The target was a DUF4347 domain-containing protein: MLIICTRDNRVRNYPNSANTWGTVVAMNAANGPQAATQELQTLIGRLGPNEPLCLSAHGNDEEIGDEQSGGNNWGWSVNDIAGILRNSAPAGYSGPILIHACMEKVENFTARLALALEGQNVLNGVWIYGTNRDMDCSEGYPRPTKLDDNAALQSTRVGSQSTRGS

The starting design was a minibinder of 73 residues: QALSEEERAARRRRQWREFLAPFGISYEEYARRAAEAGLTGDFRMTPENIALLRRLRAERLAEQRGEPPPRLQ

The two are predicted to dock like this:
Amino acid sequence: MLIICTRDNRVRNYPNSANTWGTVVAMNAANGPQAATQELQTLIGRLGPNEPLCLSAHGNDEEIGDEQSGGNNWGWSVNDIAGILRNSAPAGYSGPILIHACMEKVENFTARLALALEGQNVLNGVWIYGTNRDMDCSEGYPRPTKLDDNAALQSTRVGSQSTRGS
Amino acid sequence: QALSEEERAARRRRQWREFLAPFGISYEEYARRAAEAGLTGDFRMTPENIALLRRLRAERLAEQRGEPPPRLQ
Repeated sequence: MLIICTRDNRVRNYPNSANTWGTVVAMNAANGPQAATQELQTLIGRLGPNEPLCLSAHGNDEEIGDEQSGGNNWGWSVNDIAGILRNSAPAGYSGPILIHACMEKVENFTARLALALEGQNVLNGVWIYGTNRDMDCSEGYPRPTKLDDNAALQSTRVGSQSTRGS
Repeated sequence: QALSEEERAARRRRQWREFLAPFGISYEEYARRAAEAGLTGDFRMTPENIALLRRLRAERLAEQRGEPPPRLQ
């Protein structure tokens, strides 16, 4: 499942590579932040137990969502995403999770997300992936079966000191 | 309306405190321990910073159990 967690049409006009994630959902751009959070929880609740998840948005080390912060913009902190996953991911979910941010680095966000989940004792053993460089969405999405082979990704496992790949 | 620089800084400080809360660590304590280890307190997720955060969590859990803190290597 690939979920587009931003109103930005540059991300919402996704390349065909997104379809390698199976179901692709652009979240409803008319929603305010609270309704967007509820939609994200609903979609995450539909995951199969090993189904790969991609969250595609703008992002930085502190939050993901829309390019601008505050007001009616979508924005989720590390703890917001950890709480959404805790509340909504199916019991025993163990699929890989990719945070894919256009034109921004999210490697620190994804490592912090893995640590936040570890601190809450949630999703132990799950691999969290993120870009280690600025990504242009026109470069496409990595394949969910080849995340460890992608040099542009860094990974952190929930409940482990190990980082996978590079 | 876009946030001011002061509002962004305040939001970042709140997010860092919220992130550290499950570890049982204050922002000030993390910054002090990072500086003592020769690390920046900017939460860059290097292997060294990740190891520090996991060590601090282990120390907090040992304290809660009435055990001595893990020894530093």

The site centred on a target helix bearing N108, A111, R112, L115 and E118, with V78, N79 and an acidic loop (D61, E62, E63) nearby. The binder met this surface with its first helix, its third helix and a loop containing M45. All structures here were computed, and every effect on binding came from a calculation rather than an experiment. Each variant was made by swapping binder residues in the parent, meaning the best design up to that point.

## Variant 1: T40P

Consider T40P, at a binder loop position with no steady target contact. Relative to the starting design, predicted affinity was raised, and the variant became the parent. P40 made no steady contact either, so contacts did not explain the gain. Proline restricts the backbone and may have stiffened the loop in a useful shape.

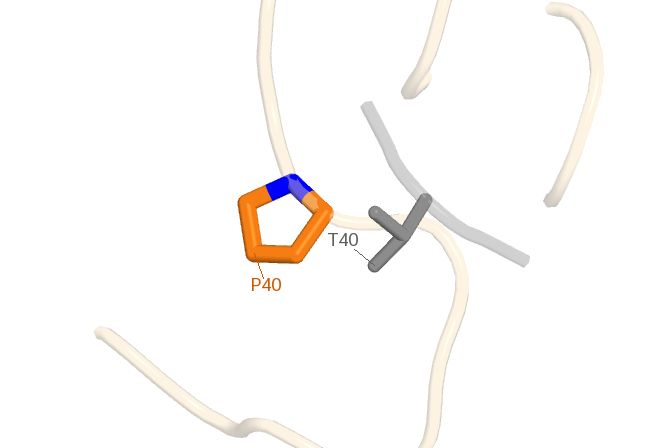
T40P, with the old side chain in gray and the new in orange; target residues, blue in other close-ups, are too distant to appear. These views use one predicted model apiece and draw its polar contacts as dashes; the discussion ignores those that don't recur across predictions.

## Variant 2: F23L and R44E

In the first helix, F23 lay against target L115, while loop residue R44 grazed target N108. Predicted affinity for the double variant went up, and both swaps were kept.

L23 only brushed target L115 and G119, but E44 formed a hydrogen bond to target N108, and binder M45 gained a contact with L115. A carboxylate is a good acceptor for an asparagine amide, so the new bond may have helped, although neither swap was tested alone.

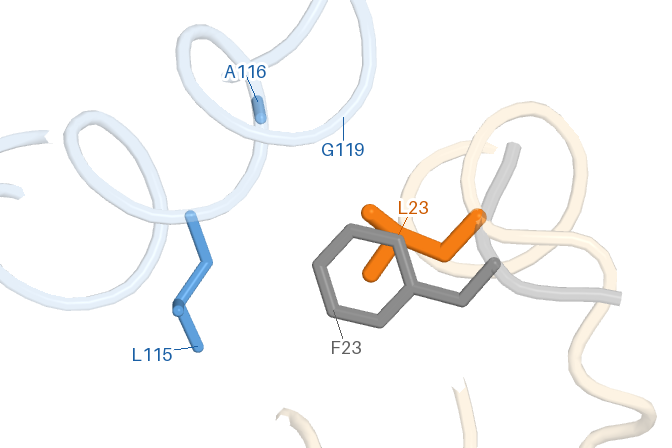
F23L beside target L115, A116 and G119.

## Variant 3: M45D and R57Q

M45 rested on target N108, A111, R112 and L115 and made a backbone hydrogen bond to N108. In the third helix, R57 bonded to the backbone of target E118 and touched G119. Together, the swaps appeared to impair modelled binding severely, and they were dropped.

No reliable pose emerged. Aspartate probably suited the largely nonpolar patch poorly, and glutamine has less reach than arginine, but the two effects could not be separated.

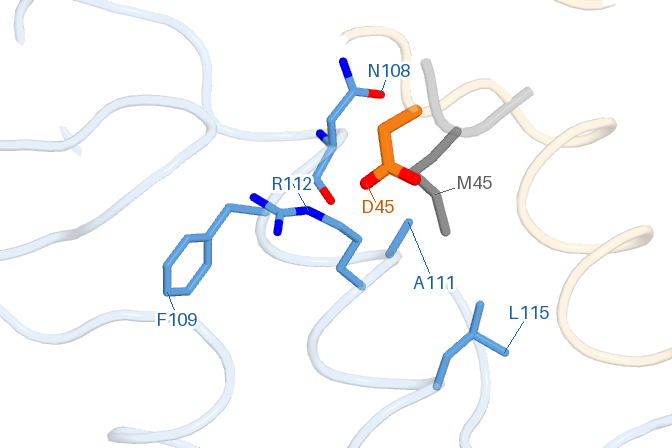
M45D overlaid on the parent's pose, near target N108, A111, R112 and L115.

## Variant 4: Q15R and I50W

Q15, in the first helix, touched target E62, and I50, in the third, touched target L115. In this mutant, predicted binding was greatly diminished, so the parent stayed. The binder could not be placed with confidence. Tryptophan may have been too bulky beside L115, though Q15R could also have contributed.

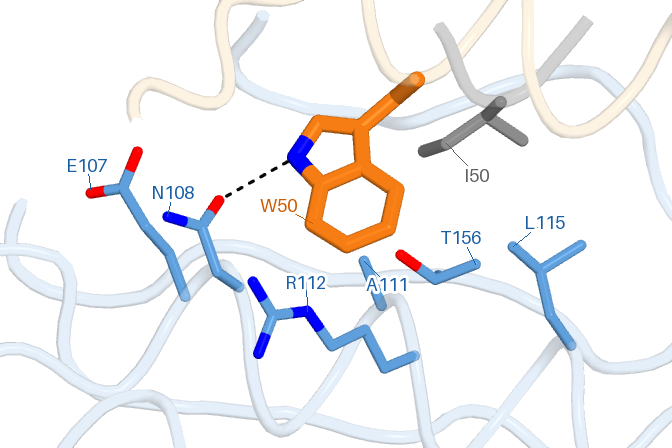
I50W with target A111, R112, L115 and T156.

## Variant 5: E44V and M45R

Both loop residues had hydrogen-bonded to target N108, and M45 also covered the adjoining helix face. The effect of the pair on computed binding was strongly negative, and neither was kept.

The pose was uncertain. Valine cannot make a side-chain hydrogen bond, and arginine would bring positive charge toward target R112. As with M45D, a charge at position 45 was a plausible cause but was not isolated.

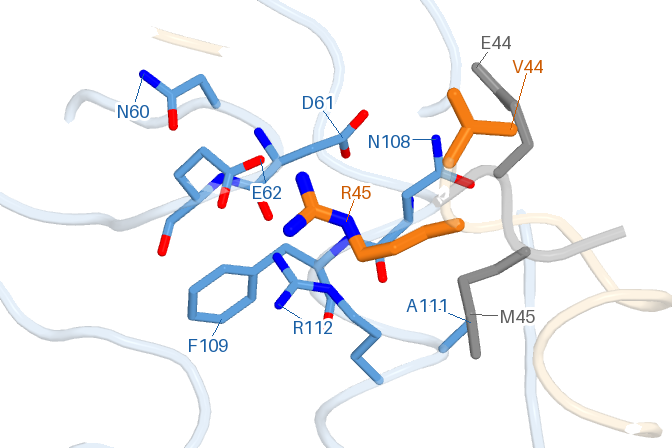
M45R and E44V overlaid on the parent's pose, near target D61, N108, A111 and R112.

## Variant 6: E18D and R57Y

E18, in the first helix, made a backbone hydrogen bond to target N79, while R57 reached target E118 and G119. Relative to the parent, these swaps made a far poorer predicted binder and were discarded. No dependable complex was obtained, leaving open whether the shorter acid, the aromatic ring or both were responsible.

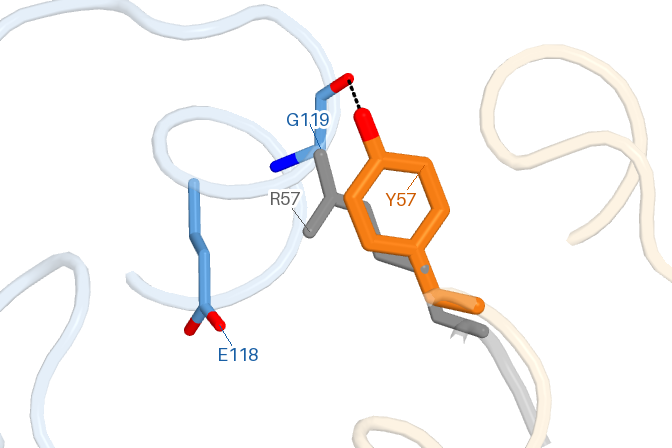
R57Y beside target E118 and G119.

## Variant 7: R57Y

Consider R57Y alone, replacing the arginine that bonded to the backbone of target E118. Predicted affinity was sharply lowered, and the parent was retained.

Again the binder lacked a trustworthy pose, so this swap did not need E18D to do harm. Arginine's flexible, positive side chain suits a backbone carbonyl near the end of a helix, and a rigid tyrosine ring probably could not take over that role.

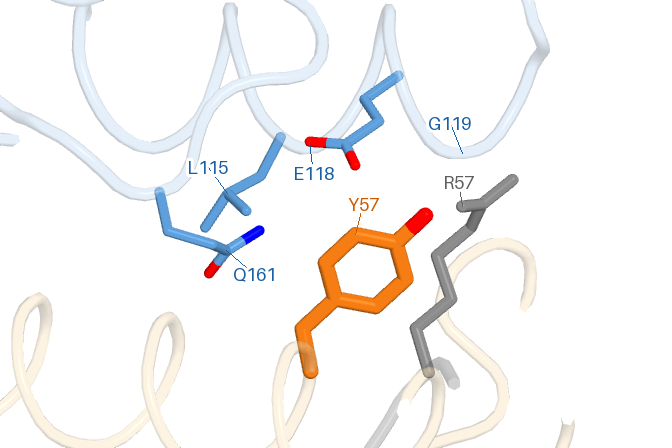
R57Y with target L115, E118, G119 and Q161.

## Variant 8: W16E

W16, in the first helix, leaned on target R112. Predicted affinity for the W16E variant went down, and the swap was rejected.

E16 made no lasting contact, despite the possibility of a salt bridge. Binder F43 gained a backbone hydrogen bond to target R112, but binder M45 lost target L115, and binder E44 approached the like charge of target D61. Position 16 seemed to favor nonpolar packing against the arginine over an opposite charge.

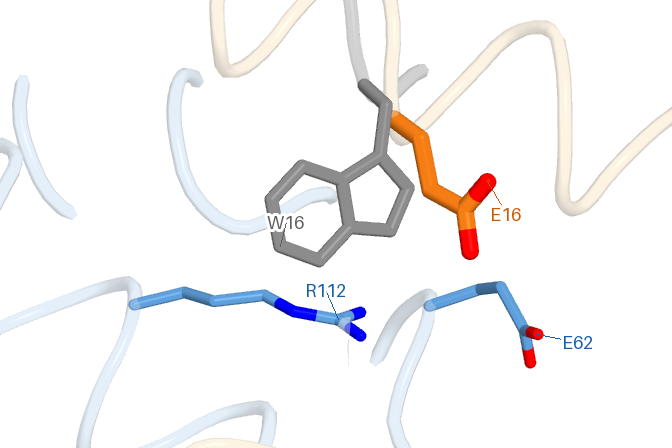
W16E near target E62 and R112.

## Variant 9: L53M and R54M

These third-helix neighbors both touched target L115. R54 also lay against target S160, formed a salt bridge with E118 and bonded to the target backbone at R157 and G159. The swaps appeared to weaken predicted binding greatly and were not carried forward.

No convincing pose was found. Methionine offers neither arginine's charge nor its hydrogen-bond donors, making R54M the likelier cause, although L53M could not be excluded.

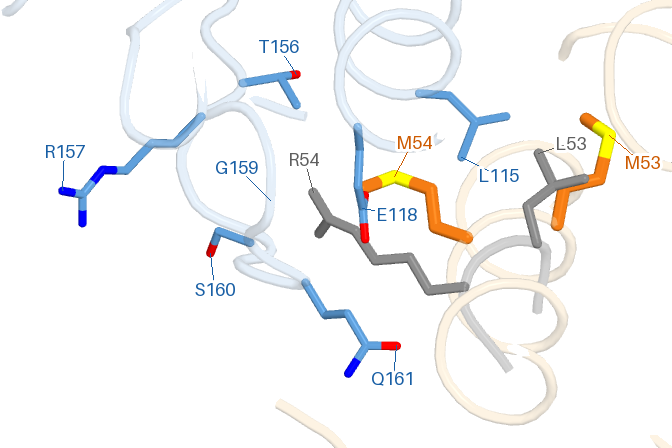
R54M and L53M near target L115, E118, R157 and G159.

## Variant 10: E18P

E18 had met target N79 through a backbone hydrogen bond. With proline there, modelled binding was much diminished, and the parent stood. The binder's placement was unresolved. Proline lacks an amide hydrogen and tends to kink helices, so it may have distorted the backbone facing N79.

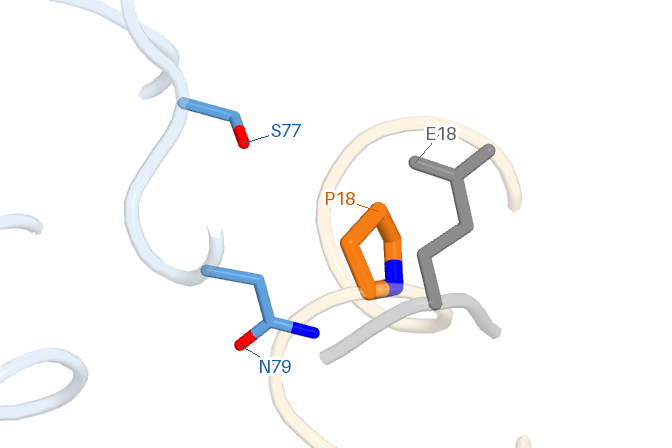
E18P overlaid on the parent's pose, beside target S77 and N79.

## Variant 11: I50D

I50 made a nonpolar contact with target L115. The effect of I50D on predicted binding was strongly negative, and the swap was dropped. There was no reliable pose to inspect, but burying a carboxylate against leucine would be costly. Together with the variant containing I50W, this suggested a preference for a medium-sized hydrophobic side chain.

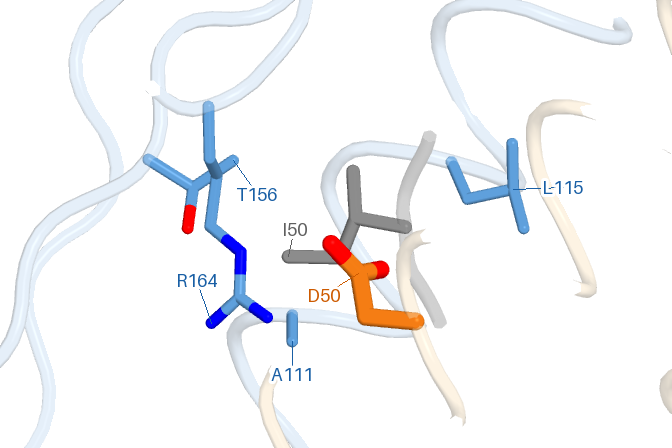
I50D with target A111, L115, T156 and R164.

## Variant 12: R11L and R57N

R11, in the first helix, formed a salt bridge with target E63 and a hydrogen bond to target S69. R57 held the backbone of target E118. Relative to the parent, the pair made a much poorer binder in the prediction and was set aside.

The complex was poorly defined. Leucine could not replace the polar contacts of R11, and asparagine may have been too short at position 57. Either could account for the loss.

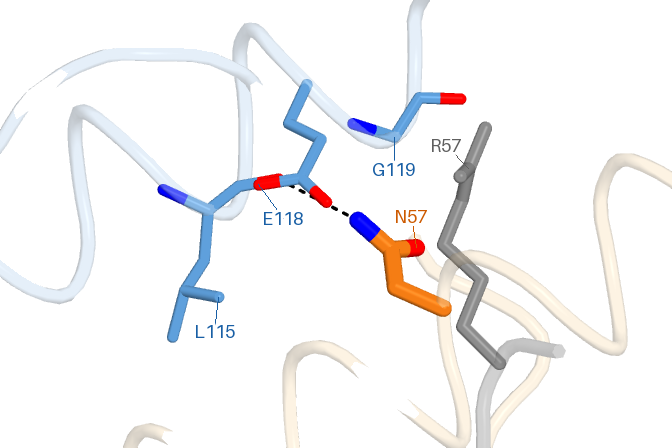
R57N near target L115, E118 and G119.

## Variant 13: Q15N and F19T

Consider two first-helix swaps, Q15N at the contact with target E62 and F19T where the ring covered target R112 and L115. Computed affinity was lowered substantially, and the parent remained. No pose was well supported. Losing the ring was the larger chemical change, but this pair alone could not identify the cause.

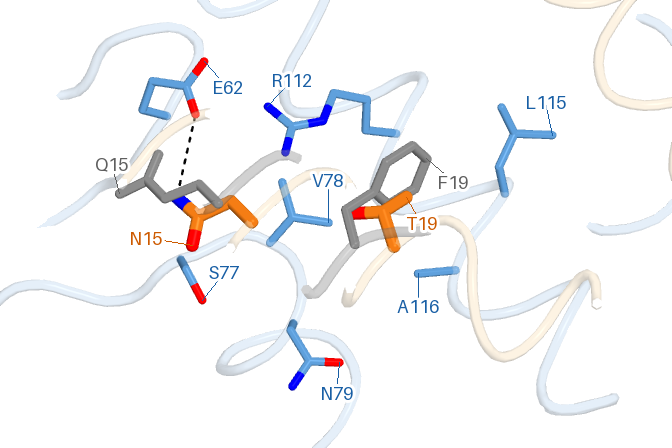
F19T and Q15N near target E62, V78, R112 and L115.

## Variant 14: R12N

R12, in the first helix, only skimmed target E62. Predicted affinity for R12N went down, so arginine was retained. N12 had no steady target contact. Such a small contact change hardly explained the result, though the arginine may have attracted the target's acidic loop from a distance.

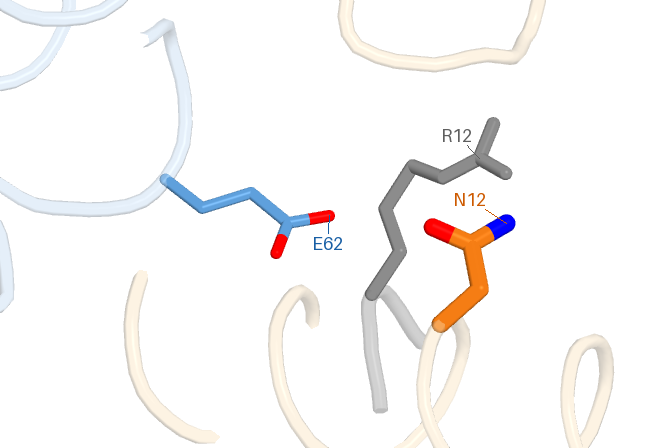
R12N beside target E62.

## Variant 15: F19T

This swap removed the ring lying on target R112 and L115 while leaving binder Q15 intact. F19T appeared to impair predicted binding severely and was rejected.

T19 held no steady contact, and the binder shifted. Its R14 formed a salt bridge with target E62 and its Q15 met target R112, but binder W16, E18 and M45 lost their respective contacts with target R112, N79 and L115. The phenylalanine probably anchored the original arrangement.

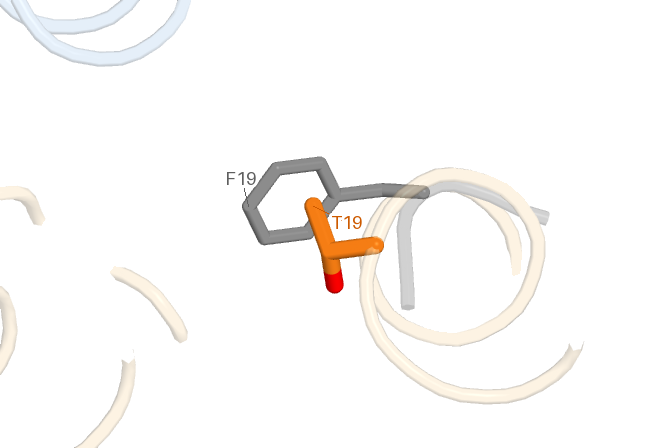
F19T with the parent overlaid on the variant's pose, and no target residue near enough to be drawn.

## Variant 16: Q15V and R71P

Q15 touched target E62, whereas R71, in the binder's tail, had no steady partner on the target. In this mutant, predicted binding was enhanced, and it became the parent.

V15 still touched E62, P71 made no steady contact, and binder I50 lost its contact with target L115. These changes did not explain the gain, and neither swap could be credited alone. Position 15 evidently did not require a polar side chain.

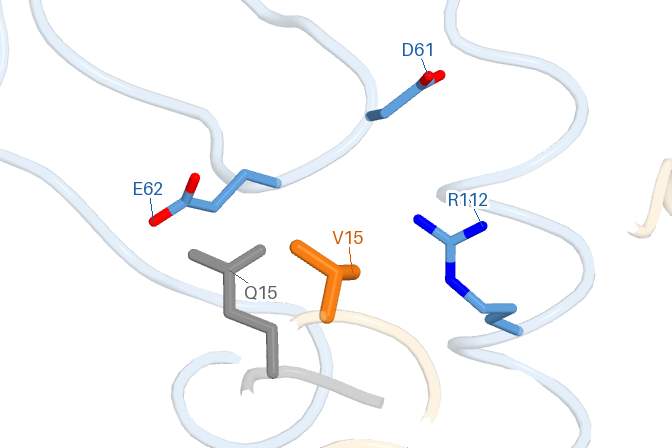
Q15V near target D61, E62 and R112.

## Variant 17: W16M

In the new parent, W16 still rested on target R112. The effect of W16M on predicted binding was positive, and the swap was kept.

M16 preserved that contact. Binder F43 now lay against target D61 and R112 and made a backbone hydrogen bond to R112, although binder M45 lost target L115. Methionine, unlike glutamate, kept the nonpolar packing, and its slimmer shape may have let F43 settle closer.

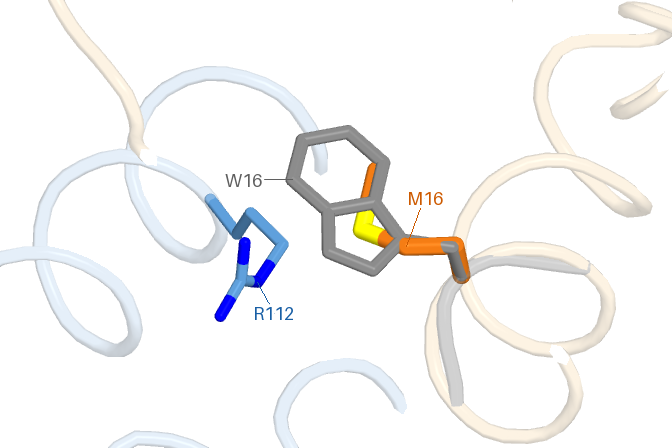
W16M beside target R112.

## The resulting design

The best design carried Q15V, W16M, F23L, T40P, R44E and R71P: QALSEEERAARRRRVMREFLAPLGISYEEYARRAAEAGLPGDFEMTPENIALLRRLRAERLAEQRGEPPPPLQ

Its predicted binding was far better than that of the start, and its interface was modelled with confidence.

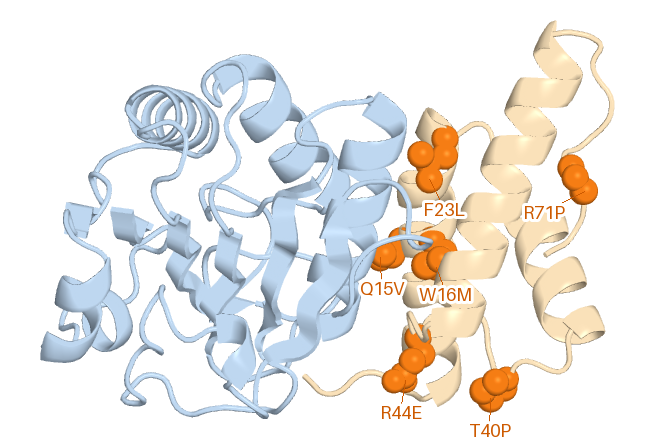
The final complex, with the target in pale blue, the binder in pale orange and side chains changed from the start as orange spheres.

## What the predictions favored

The predictions favored a nonpolar cover for the target helix. Binder F19 supplied a large ring against target V78, R112 and L115, while binder I50 and L53 added aliphatic contacts with L115. Binder M45 covered target N108, A111 and R112, and binder M16 and F43 also flanked R112. At position 16, methionine was preferred to tryptophan, and glutamate was disfavored.

Polar contacts surrounded this core. Binder R54 paired with target E118 and the backbone of R157 and G159, and arginines at binder positions 11 and 12 suited the target's acidic loop. Binder E18 and M45 made backbone hydrogen bonds to target N79 and N108. Arginine remained the safest choice at 57, although it showed no steady contact in the final complex. Binder E44 ended near the like charge of target E107, so its own value was uncertain.

The clearest things to avoid, each shown by a single swap, were a small polar residue at 19, an acid at 16 or 50, proline at 18, tyrosine at 57 and asparagine at 12. Paired swaps also argued, less directly, against a charge at 45 and against giving up the arginine at 54.